The target is a Rieske domain-containing protein from Clupeocephala.

Target sequence: MTAHSSKTVLSLDSEAVLSLKDGINFKKSPDDAKCYIIYKENGELKACKNQCKHQGGLFIKDIEDLDGRTVRCTKHFWKLNVSTMQYVNPPDSFTQDELVPSSSCPFLWPSKSDMRNTV

Starting minibinder sequence: SMIMNYLKKLAEEGIKISDSKERIKFFRKELYKFLDKNYSLKELKKIFDPDYFESDLEEKMDEFPDDMNVVNDLMAAFMKTLEDLIKKKQ

Predicted complex (target, then binder):
Amino acid sequence: MTAHSSKTVLSLDSEAVLSLKDGINFKKSPDDAKCYIIYKENGELKACKNQCKHQGGLFIKDIEDLDGRTVRCTKHFWKLNVSTMQYVNPPDSFTQDELVPSSSCPFLWPSKSDMRNTV
Amino acid sequence: SMIMNYLKKLAEEGIKISDSKERIKFFRKELYKFLDKNYSLKELKKIFDPDYFESDLEEKMDEFPDDMNVVNDLMAAFMKTLEDLIKKKQ
Repeated sequence: MTAHSSKTVLSLDSEAVLSLKDGINFKKSPDDAKCYIIYKENGELKACKNQCKHQGGLFIKDIEDLDGRTVRCTKHFWKLNVSTMQYVNPPDSFTQDELVPSSSCPFLWPSKSDMRNTV
Repeated sequence: SMIMNYLKKLAEEGIKISDSKERIKFFRKELYKFLDKNYSLKELKKIFDPDYFESDLEEKMDEFPDDMNVVNDLMAAFMKTLEDLIKKKQ
């Protein structure tokens, strides 16, 4: 019987962390081959799936966003502020599910089903 | 398709440009020339259809480079260029 192990949806090694730009980064996870958004500000990271909550469209950088915090869905052009995880258009209706990093490693994001309270 | 093969080729050229703003400028210039030359307004509107574009992209995603910043810059430039050309040709 295999012991339960934490599944990782996204992990960054030290080289990948150093390659992150301030602002919006797009990464393909080596762990599940899916695309993720990583937002870097003041040395801190936020992450979410590159998948719009509306109908699963791909997010792309919003070229017209001067603050560098907004991505736009390719399907119906919903806009997400990745610094707050709040949808900007339409406003005040939805939030993106932010990945919760490991308490022991801020560059490791386990799957949601493996997020258990540990003491 | 002809457009997906072009996008894959352009993505490979974009890897060589490290600065995102320069990369997007390069993509927009090349995409404008290609799309304006090869497609009518009616065809551009069909390409702009979100179900058409995203479905074809998902099918061929493994053929694109793994650098998602480059690929995303390309997709952002592509969508903006389509929008601009549709507006121009109306």

All structures here are computed, so every effect on binding is a prediction rather than a measurement.

## Design 1

What happens when the binder takes P50S and E54R together? It is predicted to bind more tightly, and this becomes the parent sequence.

Loop residue P50 rested against target K75, whereas serine makes no lasting contact. In helix 4, E54 hydrogen-bonded to the backbone of target L58 and packed against K75. R54 bonds to the T74 backbone instead and lies against T74 and K75. Arginine's long, hydrogen-donating side chain may suit the backbone carbonyls of this target loop, though the pairing prevents crediting either substitution.

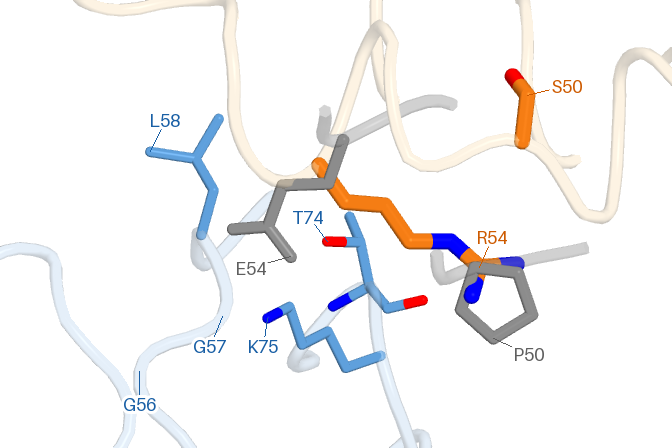
E54R and P50S near target L58, T74 and K75, with old side chains gray, new ones orange and target residues blue. These views use one predicted model apiece and draw its polar contacts as dashes; some don't hold up in repeat predictions, and the text doesn't count them.

## Design 2

How does A76S in helix 5 fare? Predicted affinity falls, so the parent sequence stays.

A76 touches target I60 and I63. Serine keeps I60 and gains a hydrogen bond to the K61 backbone, but loses I63. A hydroxyl between greasy side chains probably costs more to strip of water than the new bond repays.

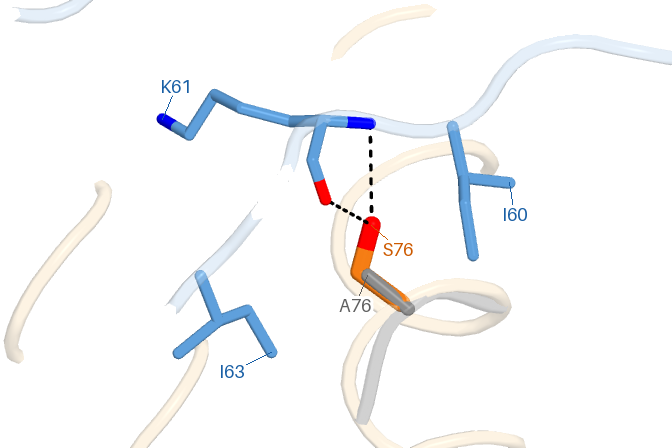
A76S beside target I60, K61 and I63.

## Design 3

What does L57Y do in helix 4? Predicted affinity is essentially unchanged, and the substitution is not kept.

Tyrosine leans on target L58 just as leucine did, so the larger ring finds no new partner. Nearby, binder R54 leaves target T74 and comes close to the like charge of K75, with no evident net cost.

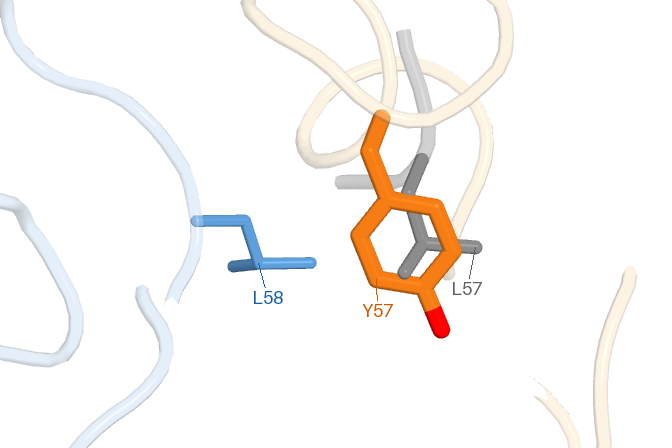
L57Y next to target L58.

## Design 4

What follows from combining F48D and D73G? The design is predicted to bind far more weakly and is dropped.

In the parent sequence, F48 in helix 3 packs against target F77, and D73 in helix 5 forms a salt bridge with target K61. The variant cannot be placed reliably on the target. Losing the aromatic contact, losing the charge pair or loosening a helix with glycine could each be responsible.

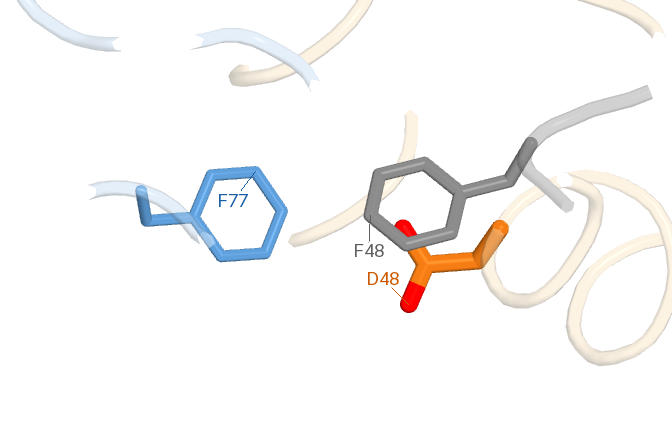
F48D beside target F77.

## Design 5

What about R54Y with D73Q? Predicted affinity is much lower, and neither substitution is kept.

No dependable binding arrangement emerges. A rigid tyrosine may be unable to follow arginine's path to target T74 and K75, while neutral glutamine cannot form a salt bridge with K61. Both designs that alter D73 fare badly, but neither isolates it.

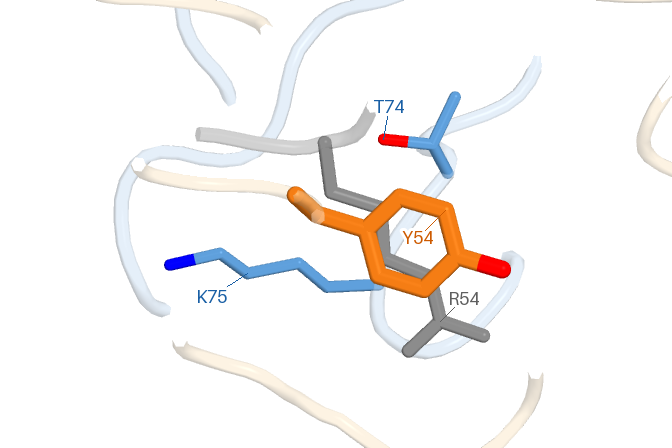
R54Y near target T74 and K75.

## Design 6

How does the binder respond to R54E and E58Q? Predicted affinity stays about level, and the parent sequence is retained.

E54 gives up arginine's bond to the target T74 backbone, but hydrogen-bonds to T74 and the L58 backbone and packs against G57, L58 and K75. Binder E58 only grazed target K34, C35 and N50, and glutamine has no persistent partner. In this setting, glutamate's contacts seem able to stand in for arginine's.

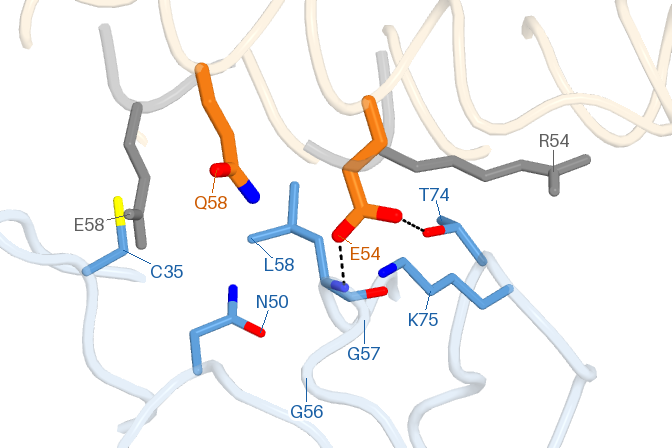
R54E and E58Q among target C35, N50, L58, T74 and K75.

## Design 7

What is the effect of R23F with E58H? Predicted affinity rises, making this the new parent sequence.

R23 in helix 2 sat near target K21, a like charge, and phenylalanine removes that pairing without making a steady contact. Where E58 hardly met the target, H58 nestles against L58, F59 and T74 and hydrogen-bonds to T74. Its ring, both flat and polar, plausibly suits this mixed surface, although relieved repulsion could also contribute.

Elsewhere, binder D51 engages target K75 and H76, and R54 trades packing on T74 for F77. Binder S20 loses its hydrogen bond to target K61, and D62 its salt bridge to K28.

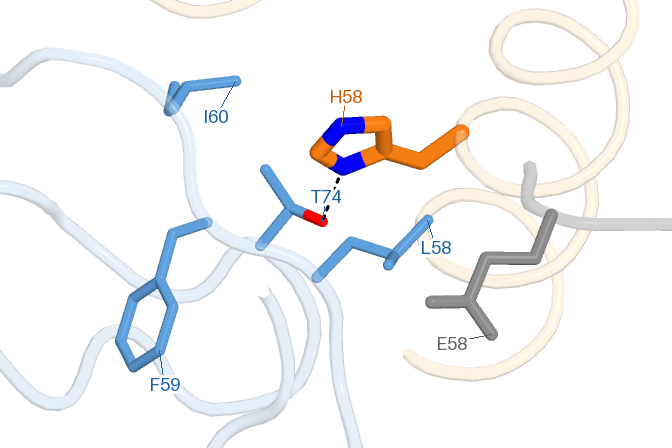
E58H with target L58, F59, I60 and T74, the old binder overlaid on the new pose.

## Design 8

Where do R54L and A76S lead? Predicted affinity drops steeply, so both are discarded.

The modelled complex is too uncertain to read. R54 had been bonding to the backbone of target T74 and K75, which a leucine side chain cannot do. A76, which rests on target I60, already tolerated serine poorly, so both substitutions may contribute.

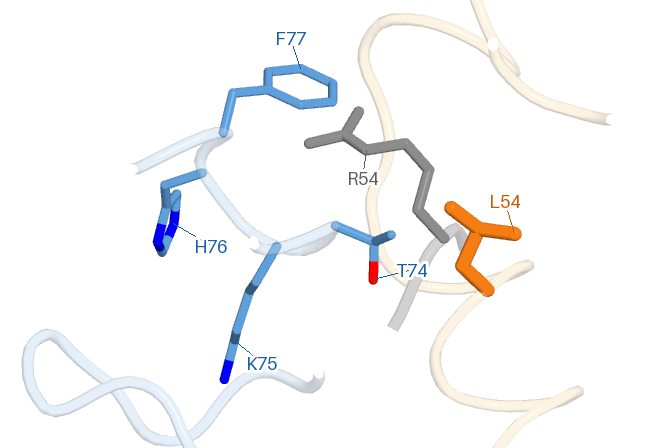
R54L near target T74, K75, H76 and F77, the variant overlaid on the earlier pose.

## Design 9

How do S20H and D51L perform together? The binder is predicted to bind much more weakly, and the parent sequence stands.

Loop residue S20 only brushed target K21, whereas D51 in helix 4 packed against K75 and hydrogen-bonded to H76. The variant has no trustworthy placement. Leucine's inability to make that bond is the likelier cause, though the histidine cannot be ruled out.

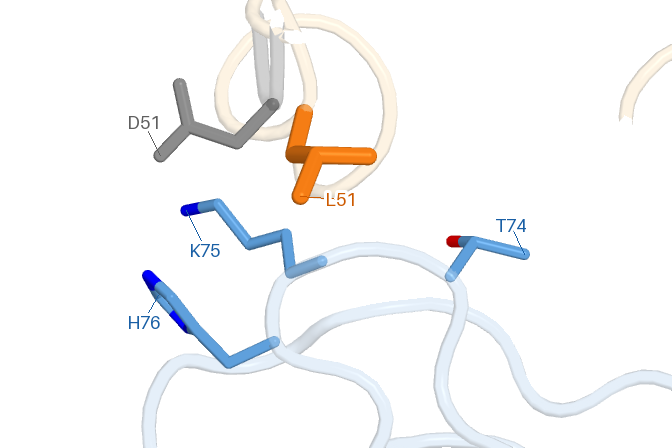
D51L beside target T74, K75 and H76.

## Design 10

What does M61E alone do? Predicted affinity is far lower, and methionine stays.

M61 in helix 4 has no steady contact with the target, yet glutamate leaves the binder without a credible docking position. The contacts do not explain this. Methionine may help hold the binder's own helices together, a job poorly suited to a charged residue.

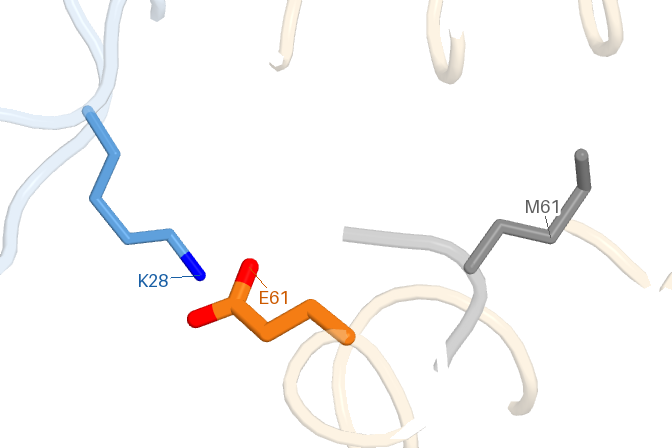
M61E near target K28, the variant overlaid on the earlier pose.

## Design 11

What comes of N69M and N72A in helix 5? Predicted affinity falls sharply, and the pair is rejected.

N69 hydrogen-bonded to the backbone of target F26. N72 bonded to the backbone of F59 and K61 while packing against F26 and I60. Neither replacement side chain can bond this way, and the binder's position becomes uncertain. The amides probably help align the helix with the target's strands, though their separate contributions are unknown.

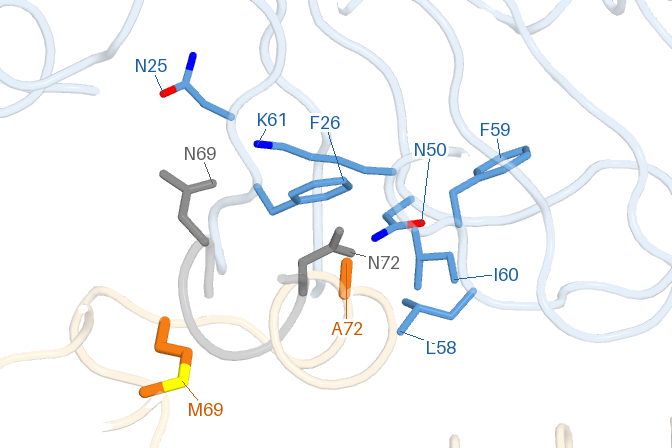
N69M and N72A among target F26, F59, I60 and K61.

## Design 12

How does I24V combine with S55N? The design is predicted to bind far more weakly and goes no further.

I24 in helix 2 reaches target I63, but the shorter valine does not. S55 sat against target K75, while asparagine merely skims L58 and K75. Binder H58 also loses target F59 and T74. These small changes appear to unsettle the fit, despite the return of binder D62's salt bridge to K28.

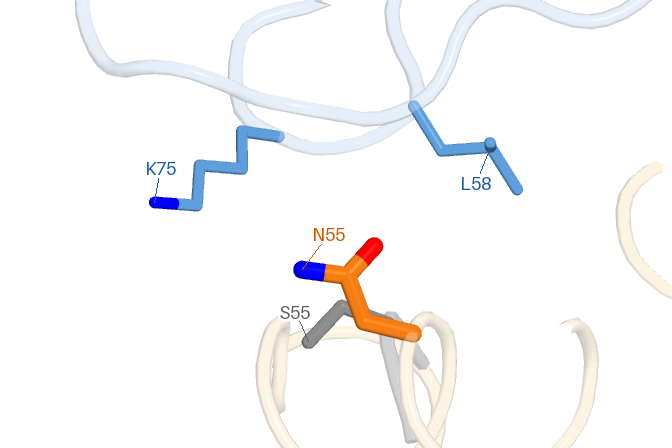
S55N near target L58 and K75, the old binder overlaid on the new pose.

## Design 13

What results from I24K and H58L? Predicted affinity is much lower, leaving the parent sequence in place.

Lysine at binder position 24 loses the hydrophobic contact with target I63. Leucine at binder position 58 still touches target L58 and T74, but lacks histidine's contact with F59 and hydrogen bond to T74. Binder E59 and M68 also lose packing. Either substitution could be at fault, and again D62's restored salt bridge does not appear to compensate.

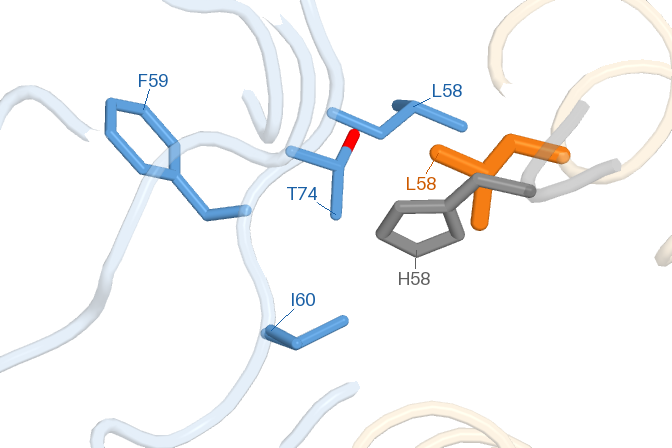
H58L among target L58, F59, I60 and T74.

## Design 14

What does R54Q do by itself? Predicted affinity falls a long way, so arginine remains.

Glutamine hydrogen-bonds to target T74 and the L58 backbone, but gives up arginine's bonds to the T74 and K75 backbone and its packing on F77. The binder shifts, separating D51 from target H76, S55 from K75 and H58 from F59. New contacts form, but arginine's reach seems to hold helix 4 in a more favorable position.

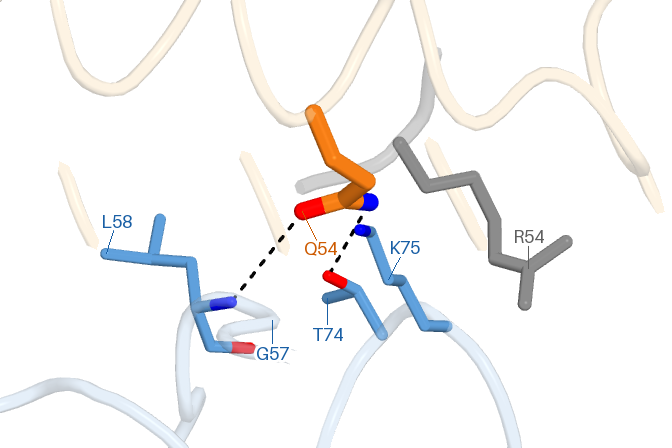
R54Q near target L58, T74 and K75, the old binder overlaid on the new pose.

## Design 15

How does D62L in helix 4 fare? It is predicted to bind more tightly and becomes the parent sequence.

D62 packed against target L58 and made a backbone hydrogen bond with K28, but had no salt bridge in the parent. Leucine preserves these contacts and adds packing against C35. Replacing an unpaired charge with a hydrophobic side chain probably suits the nonpolar patch formed by C35 and L58.

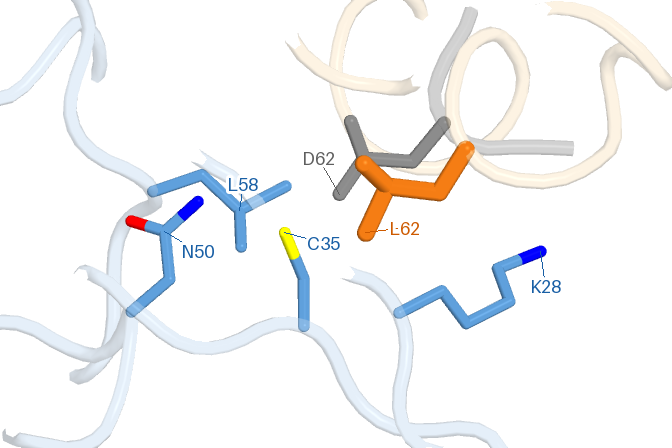
D62L among target K28, C35 and L58.

## Design 16

What happens with R54E and M61E together? Predicted affinity is far lower, and both are set aside.

E54 hydrogen-bonds to target T74 but lacks arginine's backbone bonds and F77 contact. E61, like methionine, finds no steady partner. Binder D51 and S55 lose their hold on the target's K75 loop, while N69 gains contact with N25. M61E was already damaging alone, so this pair cannot establish the cost of R54E.

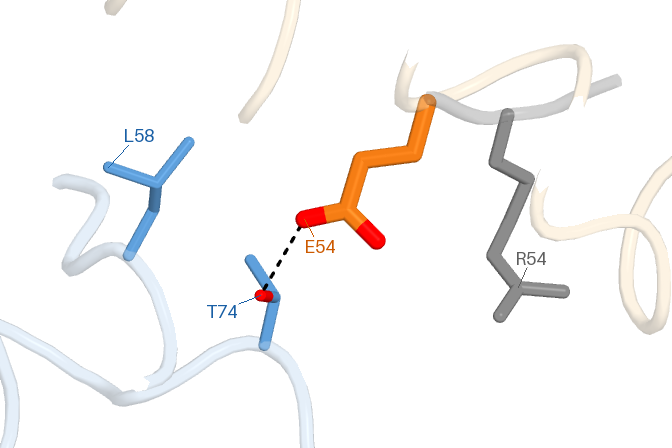
R54E near target L58 and T74, the old binder overlaid on the new pose.

## Design 17

And R54E paired with A76S? The binder is predicted to bind much more weakly, so the parent sequence is unchanged.

No convincing complex is modelled. The substitutions remove arginine's grip on the target T74 and K75 backbone and put a hydroxyl where alanine met I60 and I63. Since A76S lowered predicted affinity alone, the cause is again ambiguous.

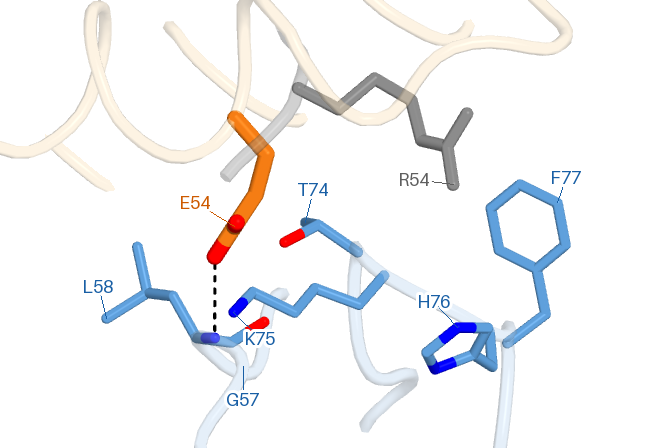
R54E beside target L58, T74, K75 and F77.

## Design 18

What does R54E do alone? Predicted affinity plunges, and arginine is retained.

The binder has no well-defined position on the target. Glutamate cannot donate hydrogen bonds to backbone carbonyls as arginine can, and its shorter chain may miss target F77. Yet it was tolerated alongside Q58 in design 6. The preference for arginine therefore seems to depend on context, perhaps on the arrangement adopted once R23F and E58H are present.

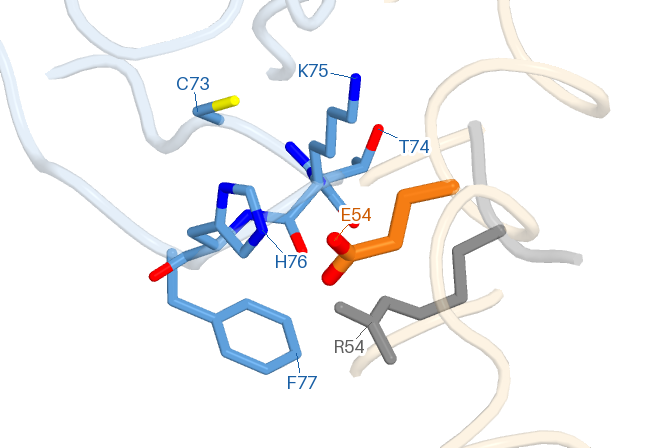
R54E near target T74, K75, H76 and F77, the variant overlaid on the earlier pose.

## What the predictions favor

Design 15 is the best overall, carrying R23F, P50S, E54R, E58H and D62L. Its interface is modelled with confidence, and its predicted affinity is far higher than that of the starting binder.

Final sequence: SMIMNYLKKLAEEGIKISDSKEFIKFFRKELYKFLDKNYSLKELKKIFDSDYFRSDLHEKMLEFPDDMNVVNDLMAAFMKTLEDLIKKKQ

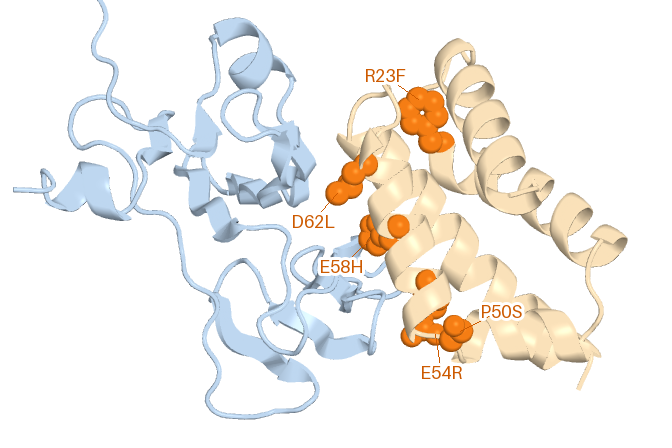
The whole final complex, with the target pale blue, the binder pale orange and side chains that differ from the start shown as orange spheres.

Along helix 4, the predictions favor a long hydrogen-bond donor, R54, reaching the target T74 and K75 backbone, and a hydrophobic L62 against C35 and L58. Paired substitutions also point to a polar ring, H58, against target L58, F59 and T74, a hydrogen-bonding D51 at H76 and a small S55 at K75.

Along helix 5, the predictions favor a small, nonpolar A76 against target I60 and I63, and less directly the amides N69 and N72 for the strand backbone and acidic D73 for K61. Binder I24 and F48 supply hydrophobic contacts with target I63 and F77, though neither was tested alone. Binder M68, M75 and M79 add packing, and D67, K80 and E83 add salt bridges, all untested.

The changes to avoid are a hydroxyl at binder position 76, glutamate in place of M61, and shorter or acidic replacements for R54 once H58 is present. An added hydrogen bond or salt bridge is not enough to raise predicted affinity when the packing around it is lost.